The binder covered an exposed strand of the acyl-CoA thioester hydrolase YbgC from Eubacteriales, together with parts of the neighboring strands, a helix and nearby loops. All structures and effects on binding described here were computed, and none was tested experimentally.

Target sequence: MKKATIELRVSFADLDGMRAVYHTNHIKWFDLVRTKLLREAGFEMQRWEASDTLLPLVVCHCEYKASTAFDDLLEITAAVEEVKGKVITITYEIINKETAKLIATGFTKQVTCDENSKPFVLEEKYPELYKNLTE

Starting binder, an 84-residue miniprotein: QEDEDETKVKYYVAYDGKGFRAVIEKEHGGTVDTYIFLLGGLFKSEKGKKLFKEFLEKFAENDDKDNFDDLIDEFIDELLDLLN

The two are predicted to dock like this:
Amino acid sequence: MKKATIELRVSFADLDGMRAVYHTNHIKWFDLVRTKLLREAGFEMQRWEASDTLLPLVVCHCEYKASTAFDDLLEITAAVEEVKGKVITITYEIINKETAKLIATGFTKQVTCDENSKPFVLEEKYPELYKNLTE
Amino acid sequence: QEDEDETKVKYYVAYDGKGFRAVIEKEHGGTVDTYIFLLGGLFKSEKGKKLFKEFLEKFAENDDKDNFDDLIDEFIDELLDLLN
Repeated sequence: MKKATIELRVSFADLDGMRAVYHTNHIKWFDLVRTKLLREAGFEMQRWEASDTLLPLVVCHCEYKASTAFDDLLEITAAVEEVKGKVITITYEIINKETAKLIATGFTKQVTCDENSKPFVLEEKYPELYKNLTE
Repeated sequence: QEDEDETKVKYYVAYDGKGFRAVIEKEHGGTVDTYIFLLGGLFKSEKGKKLFKEFLEKFAENDDKDNFDDLIDEFIDELLDLLN
């Protein structure tokens, strides 16, 4: 199953806000590593990422386990959990790389859609992309 | 659920001109789970909006964490049937 990892440091922009919305930061971080995973699997990101109609997210889940602070070094991992017909499930893990503390876990579910927003079975239409995600 | 920790649920549903967006926060035993449903371009029909609303009501009212994945998967199956 395909897997990707990024590292980043928590910035002031990640902590700035009149609203205490941890999930906005985690979703941004998940999206960065999701994009890397899909690019390395061979998705043409100009075609897929630039349009919500080709790989729309249905759900993003984040389970918050520990806080982060400015300049924490985070390791964020995405892994394909399952490709079931028209639905790709990707799981995520955020670890403070310096303390080994688990910060957050989560998943996304996205649907493979054509230009007319019609879902299709990935293995049937793009078998090489399917193999790159699952092998 | 009859355990000692209560599940607290907060949610917001908004229409942003492209479709429904919902954020559901579930807190259980000091752990906060967040689910964000982003169904913009997929839901332009009244049937789709109704399906999503009915799902959100069931999901928000459910406090058994083991059932969440099943509810989501069944919703996705219904969504895919609607989009065919």

The binder's fourth strand paired with the target strand through backbone hydrogen bonds, from binder residues 32, 34, 36 and 38 to target Tyr64, Cys62, Cys60 and Val58, respectively. Its second helix lay against target Val58, Lys86, Lys109, Val111 and Pro119. Each mutant was made from, and compared with, the best design so far, called the template. Substitutions always refer to the binder.

## Mutant 1: positions 42 and 80

In this model, Leu42Gln + Leu80Asp appeared to leave the binder worse at binding. Loop residue Leu42 had rested on target Pro56 and Cys113, and Leu80, in the second helix, on target Lys86, Val111 and Pro119. The mutant could not be placed reliably, so its contacts were unknown. Polar side chains may have suited these largely nonpolar patches poorly. The starting design remained the template.

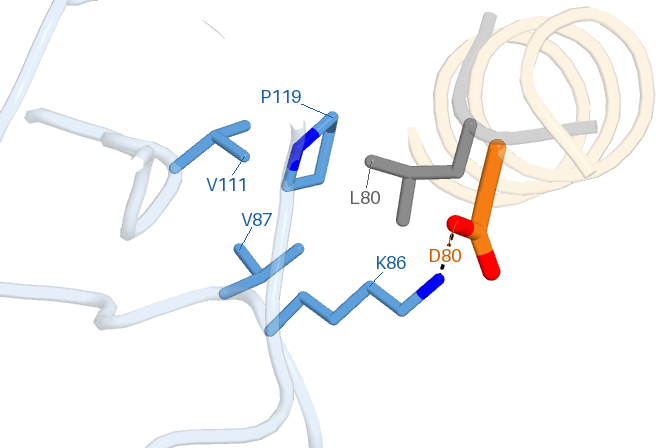
Leu80Asp near target Lys86, Val87, Val111 and Pro119, with the old side chain in gray, the new one in orange and target residues in blue. Only one of the repeated predictions is pictured each time, with dashes for its possible hydrogen bonds; the discussion ignores those that don't recur across predictions.

## Mutant 2: positions 33 and 60

Asp33His + Ala60Thr versus the template: stronger predicted binding. On the pairing strand, Asp33 had sat close to the like charge of target Glu63. Histidine still lay against Glu63 and added a hydrogen bond to target His61, while binder Thr31 gained one to Glu63. Position 60, in the first helix, had no lasting target contact either way. Relief of charge repulsion was a plausible cause, though untested alone. Both substitutions were carried forward.

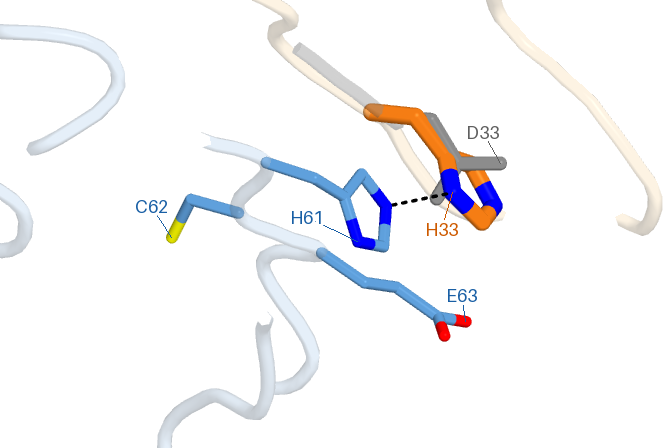
Asp33His beside target His61, Cys62 and Glu63.

## Mutant 3: positions 72 and 83

From what the model said, Ile72Leu + Leu83Ile likely diminished binding. In the second helix, Leu72 kept isoleucine's contact with target Lys109 and also reached Val59 and Phe107, but Ile83 lost leucine's contact with target Pro119. The bond from Thr31 to target Glu63 disappeared, as did the packing of Leu80 on target Lys86. These losses may have outweighed the gains, and the mutant was dropped.

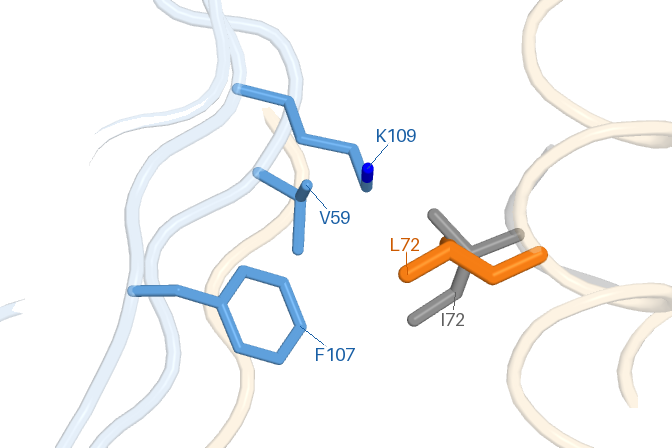
Ile72Leu with target Val59, Phe107 and Lys109.

## Mutant 4: positions 27 and 32

In this model, Glu27Arg + Val32Ile appeared to make the binder better at binding. Like valine, Ile32 lay against target Tyr64 and bonded to its backbone. Position 27, on the third strand, had no persistent target contact before or after. A slightly larger hydrophobic side chain might have fitted the tyrosine better, but the unchanged contacts left the gain unexplained. This mutant became the template.

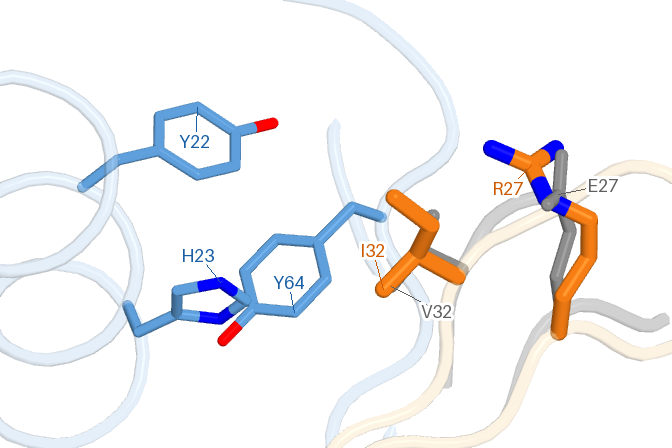
Val32Ile and Glu27Arg with target Tyr22, His23 and Tyr64.

## Mutant 5: positions 59 and 82

Phe59Leu + Leu82Ile versus the template: much weaker predicted binding. Neither position, in the first and second helices respectively, touched the target consistently in either design. The loss of the bond from Thr31 to target Glu63 hardly explained so large a drop, which might instead have reflected disturbed packing within the binder. The template was retained.

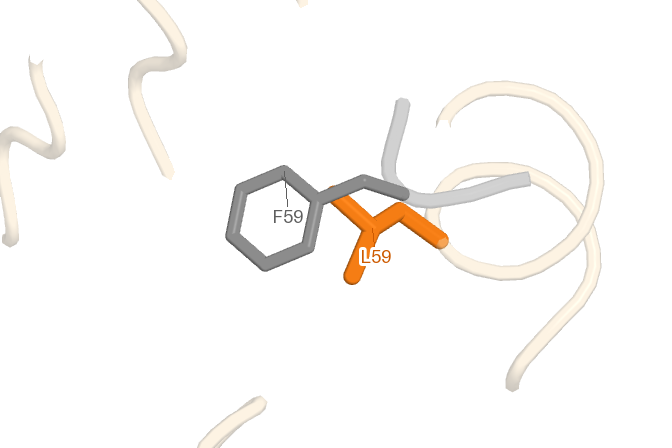
Phe59Leu, with no target residue close enough to be drawn.

## Mutant 6: positions 20 and 38

From what the model said, Phe20Leu + Leu38Lys likely had little effect on binding. At the end of the pairing strand, Lys38 gave up leucine's contact with target Leu57 but kept the backbone bond to Val58, which may have mattered more. Position 20, on the third strand, stayed out of regular contact, and Thr34 gained a hydrogen bond to target Tyr64. Neither substitution was kept.

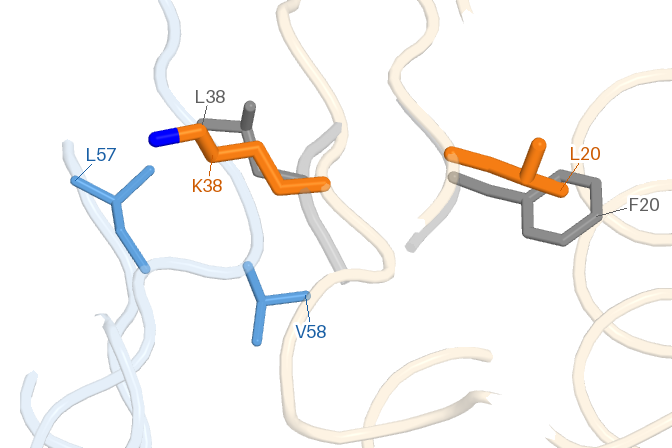
Leu38Lys and Phe20Leu with target Leu57 and Val58.

## Mutant 7: positions 37 and 53

In this model, Phe37Val + Lys53Glu appeared to leave the binder far worse at binding. Phe37, on the pairing strand, had covered target Val59, whereas the smaller valine only grazed Val58 and Val59. Position 53, in the first helix, had no stable contact in either form. Thr31 lost its bond to target Glu63. A salt bridge from Lys18 to target Asp52 and packing of Ile72 on target Phe107 appeared, but seemingly could not replace the aromatic ring. The mutant was discarded.

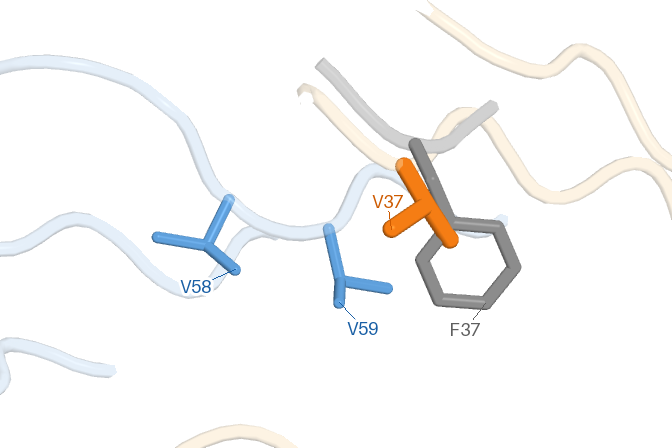
Phe37Val beside target Val58 and Val59.

## Mutant 8: positions 36 and 42

Ile36Ser + Leu42Phe versus the template: roughly equivalent predicted binding. Ser36 kept the backbone bond to target Cys60 but lost isoleucine's contact with Ile27, and Phe42 did not retain the loop's contact with target Pro56. Ile76 also came off target Val58. New polar contacts may have compensated: Arg21 bonded to the backbone of target Leu57, and Lys18 paired with target Glu49, albeit near the like charge of target Arg34. The template stayed unchanged.

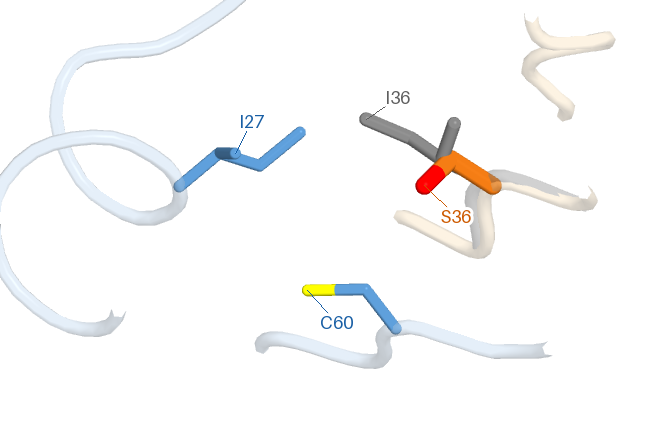
Ile36Ser with target Ile27 and Cys60.

## Mutant 9: positions 18 and 25

From what the model said, Lys18Gln + Glu25Met likely weakened binding. On the third strand, Glu25 had only brushed target Arg19 and His23, while methionine settled against His23. Loop position 18 had no sustained contact with either side chain. The contacts did not explain the decline, although removing an acid near an arginine might have cost some attraction. The pair was set aside.

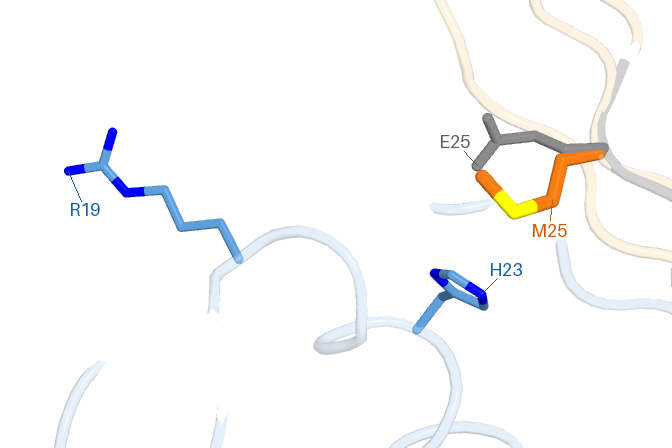
Glu25Met near target Arg19 and His23.

## Mutant 10: positions 34 and 35

In this model, Thr34Ala + Tyr35Leu appeared to make the binder much worse at binding. In the middle of the pairing strand, Ala34 kept the backbone bond to target Cys62 and touched His23, but lost threonine's hydrogen bond to His23 and its contact with Tyr64. Leu35, like tyrosine, lay on target His61. Thr31 lost its bond to target Glu63, and binder Lys65 approached the target's own Lys65, despite some added packing by the second helix. Either the lost threonine hydroxyl or the lost ring could have been responsible. The template was kept.

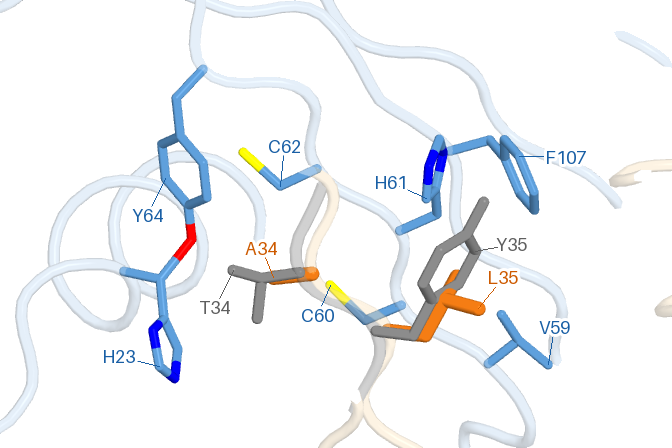
Thr34Ala and Tyr35Leu with target His23, His61, Cys62 and Tyr64.

## Mutant 11: positions 18 and 35

Lys18Ile + Tyr35Glu versus the template: far weaker predicted binding. Position 18 again had no regular contact. Glu35 abandoned tyrosine's packing on target His61 and formed a backbone bond to Cys60. Thr31 left target Glu63 and took over the backbone bond to Tyr64 from Ile32, while His33 met target Ile27. The strand thus seemed to have slipped by one residue, suggesting that Tyr35 helped hold it in register. Neither substitution was adopted.

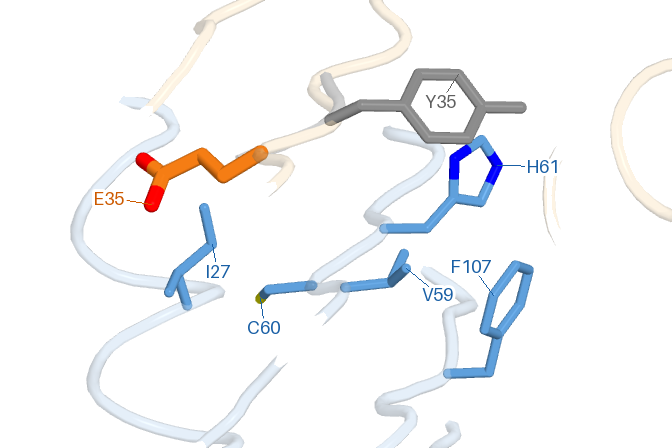
Tyr35Glu among target Ile27, Val59, Cys60, His61 and Phe107.

## Mutant 12: positions 18 and 80

From what the model said, Lys18Met + Leu80Glu likely reduced binding. Met18, like lysine, formed no lasting contact. Glu80 bonded to the backbone of target Lys86 and lay against Lys86 and Val87, but lost leucine's contacts with Val111 and Pro119. Thr34 gained a bond to target Tyr64, and Ile76 and Leu79 reached target Val87 and Val58, respectively. Together with mutant 1, this suggested that an acid was a poor replacement for Leu80. The template stood.

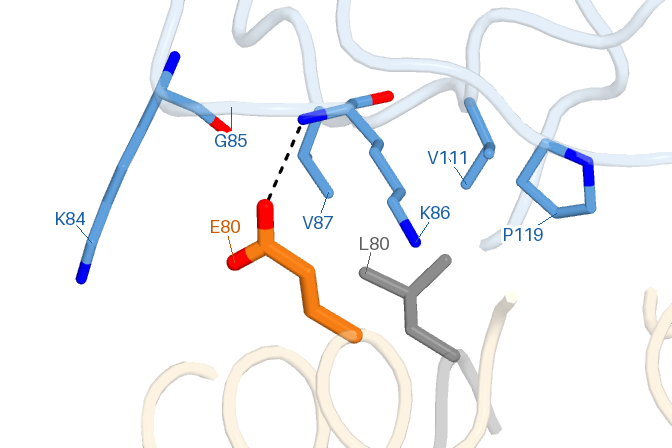
Leu80Glu with target Lys86, Val87, Val111 and Pro119.

## Mutant 13: positions 36 and 38

In this model, Ile36Leu + Leu38Glu appeared to leave the binder no better or worse at binding. Leu36 preserved both the contact with target Ile27 and the backbone bond to Cys60. Glu38 lost the packing on target Leu57 but still bonded to the backbone of Val58. Since position 38 had accepted either charge, its backbone probably counted for more than its side chain. The mutant was not carried forward.

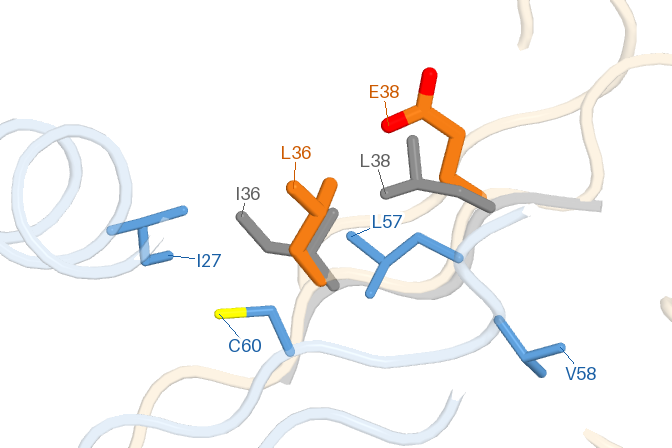
Ile36Leu and Leu38Glu with target Ile27, Leu57, Val58 and Cys60.

## Mutant 14: positions 35 and 73

Tyr35Asn + Asp73Gly versus the template: much weaker predicted binding. Tyr35 had lain on target His61, and Asp73, in the second helix, had formed a salt bridge with target Lys109. The mutant's placement was too uncertain to assign contacts. Losing the ring, losing the charge or loosening the helix with glycine could each have contributed. The template was retained.

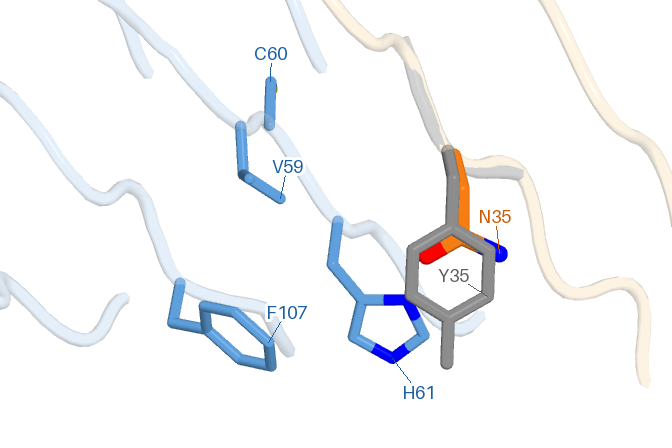
Tyr35Asn near target Val59, Cys60, His61 and Phe107.

## Mutant 15: positions 33 and 76

From what the model said, His33Glu + Ile76Ala likely diminished binding greatly. His33 had bonded to target His61 and touched Glu63, while Ile76, in the second helix, had packed against target Val58 and Lys109. No dependable arrangement emerged for the mutant. Glutamate presumably restored the repulsion with Glu63, and alanine may have left a gap under the helix. Both were dropped.

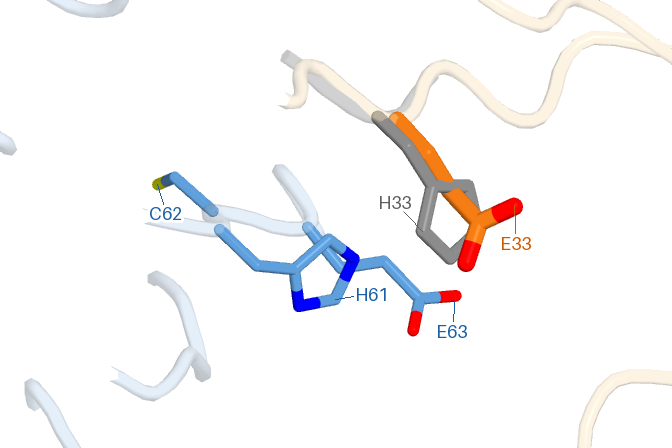
His33Glu beside target His61, Cys62 and Glu63.

## Mutant 16: positions 40 and 43

In this model, Gly40Pro + Phe43Trp appeared to leave the binder better at binding. Both lay in the loop after the pairing strand, where neither original residue had held a target contact. Pro40 now rested on target Pro56, while Trp43 made no consistent contact. Leu38 and Phe75 gained packing on target Val58, and Thr34 bonded to target Tyr64. Proline may have stiffened the loop while adding nonpolar surface, though tryptophan's share was unknown. This mutant became the template.

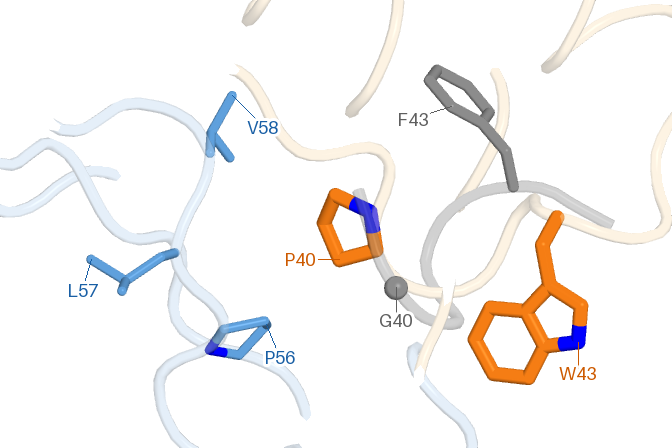
Gly40Pro and Phe43Trp with target Pro56, Leu57 and Val58.

## Mutant 17: positions 12 and 67

Tyr12Glu + Asn67Asp versus the template: about equivalent predicted binding. Neither position, on the second strand and second helix respectively, engaged the target before or after, which probably explained why the added acids were tolerated. His33 lost its packing on target His61 without evident cost. The template was unchanged.

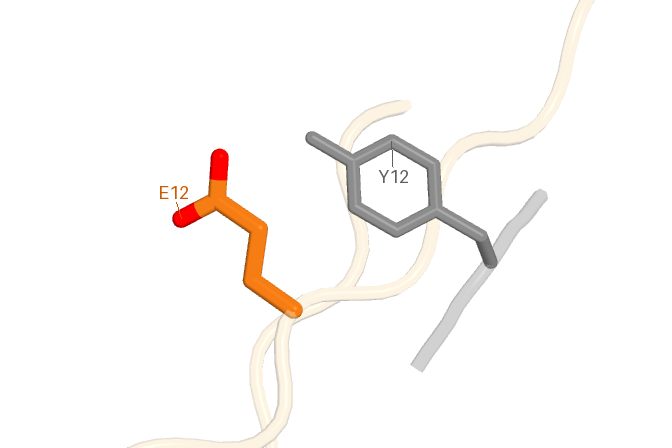
Tyr12Glu, with the old binder laid onto the new pose and no target residue close enough to be drawn.

## Mutant 18: positions 42 and 70

From what the model said, Leu42Ala + Asp70Lys likely left binding much as it was. In this template Leu42 no longer held a target contact, and alanine merely skimmed target Ser117. Position 70, in the second helix, had no lasting contact with either charge. Trp43 now lay against target Pro56, Val111 and Cys113, but Ile32 and Thr34 lost their side-chain contacts with target Tyr64. Gains at one end may have balanced losses at the other, and the template was kept.

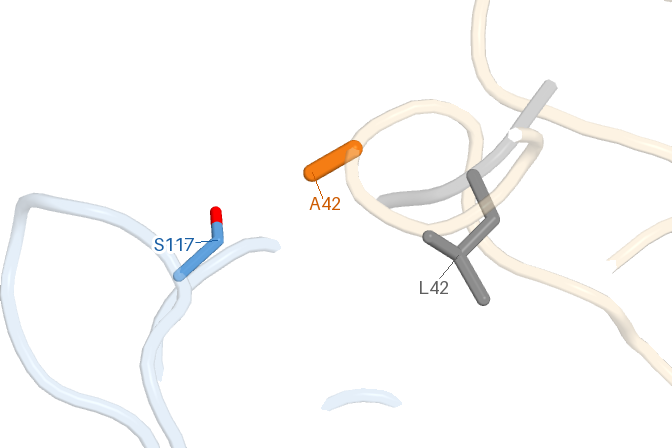
Leu42Ala near target Ser117.

## What the predictions favored

The best design was mutant 16, which carried Glu27Arg + Val32Ile + Asp33His + Gly40Pro + Phe43Trp + Ala60Thr. It had a confidently modeled interface and far better predicted binding than the start.

Final binder: QEDEDETKVKYYVAYDGKGFRAVIEKRHGGTIHTYIFLLPGLWKSEKGKKLFKEFLEKFTENDDKDNFDDLIDEFIDELLDLLN

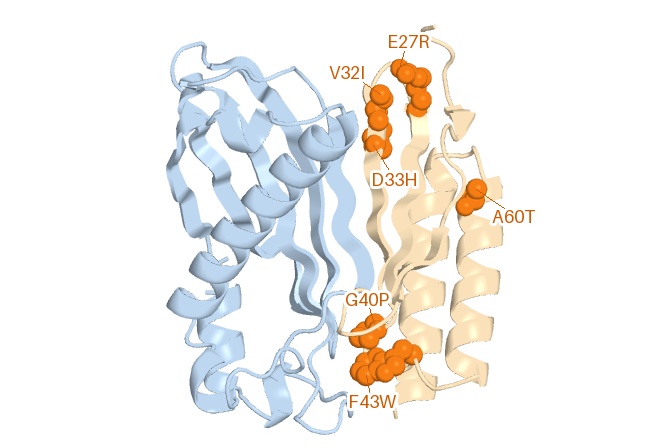
The whole final complex, with the target in pale blue, the binder in pale orange and side chains that differ from the start as orange spheres.

Because substitutions came in pairs, preferences at single positions remained inferences. The predictions favored a strand paired in register with target Val58 through Tyr64. Along it, they favored isoleucine at binder position 32 against target Tyr64, histidine at 33 facing His61 and Glu63, and threonines at 31 and 34 to bond with Glu63 and Tyr64. Aromatic rings at 35 and 37 covered target His61 and Val59. Positions 36 and 38 tolerated varied side chains while their backbone bonds survived.

Beyond the strand, the predictions favored proline at 40 against target Pro56, introduced with tryptophan at 43. The second helix supplied hydrophobic side chains at 72, 75, 76, 80 and 83 over target Val58, Lys109, Val111 and Pro119, with Asp73 pairing with Lys109. Binder Lys18 formed a salt bridge with target Asp52 in the final model, and every mutant replacing it fared worse, though none isolated its role.

The predictions argued against acids at 33 or 80, smaller nonaromatic residues at 35 or 37, and stripping the helix of Asp73 or Ile76. They also advised caution at Phe59 and Leu82, whose joint replacement was costly even without direct target contact.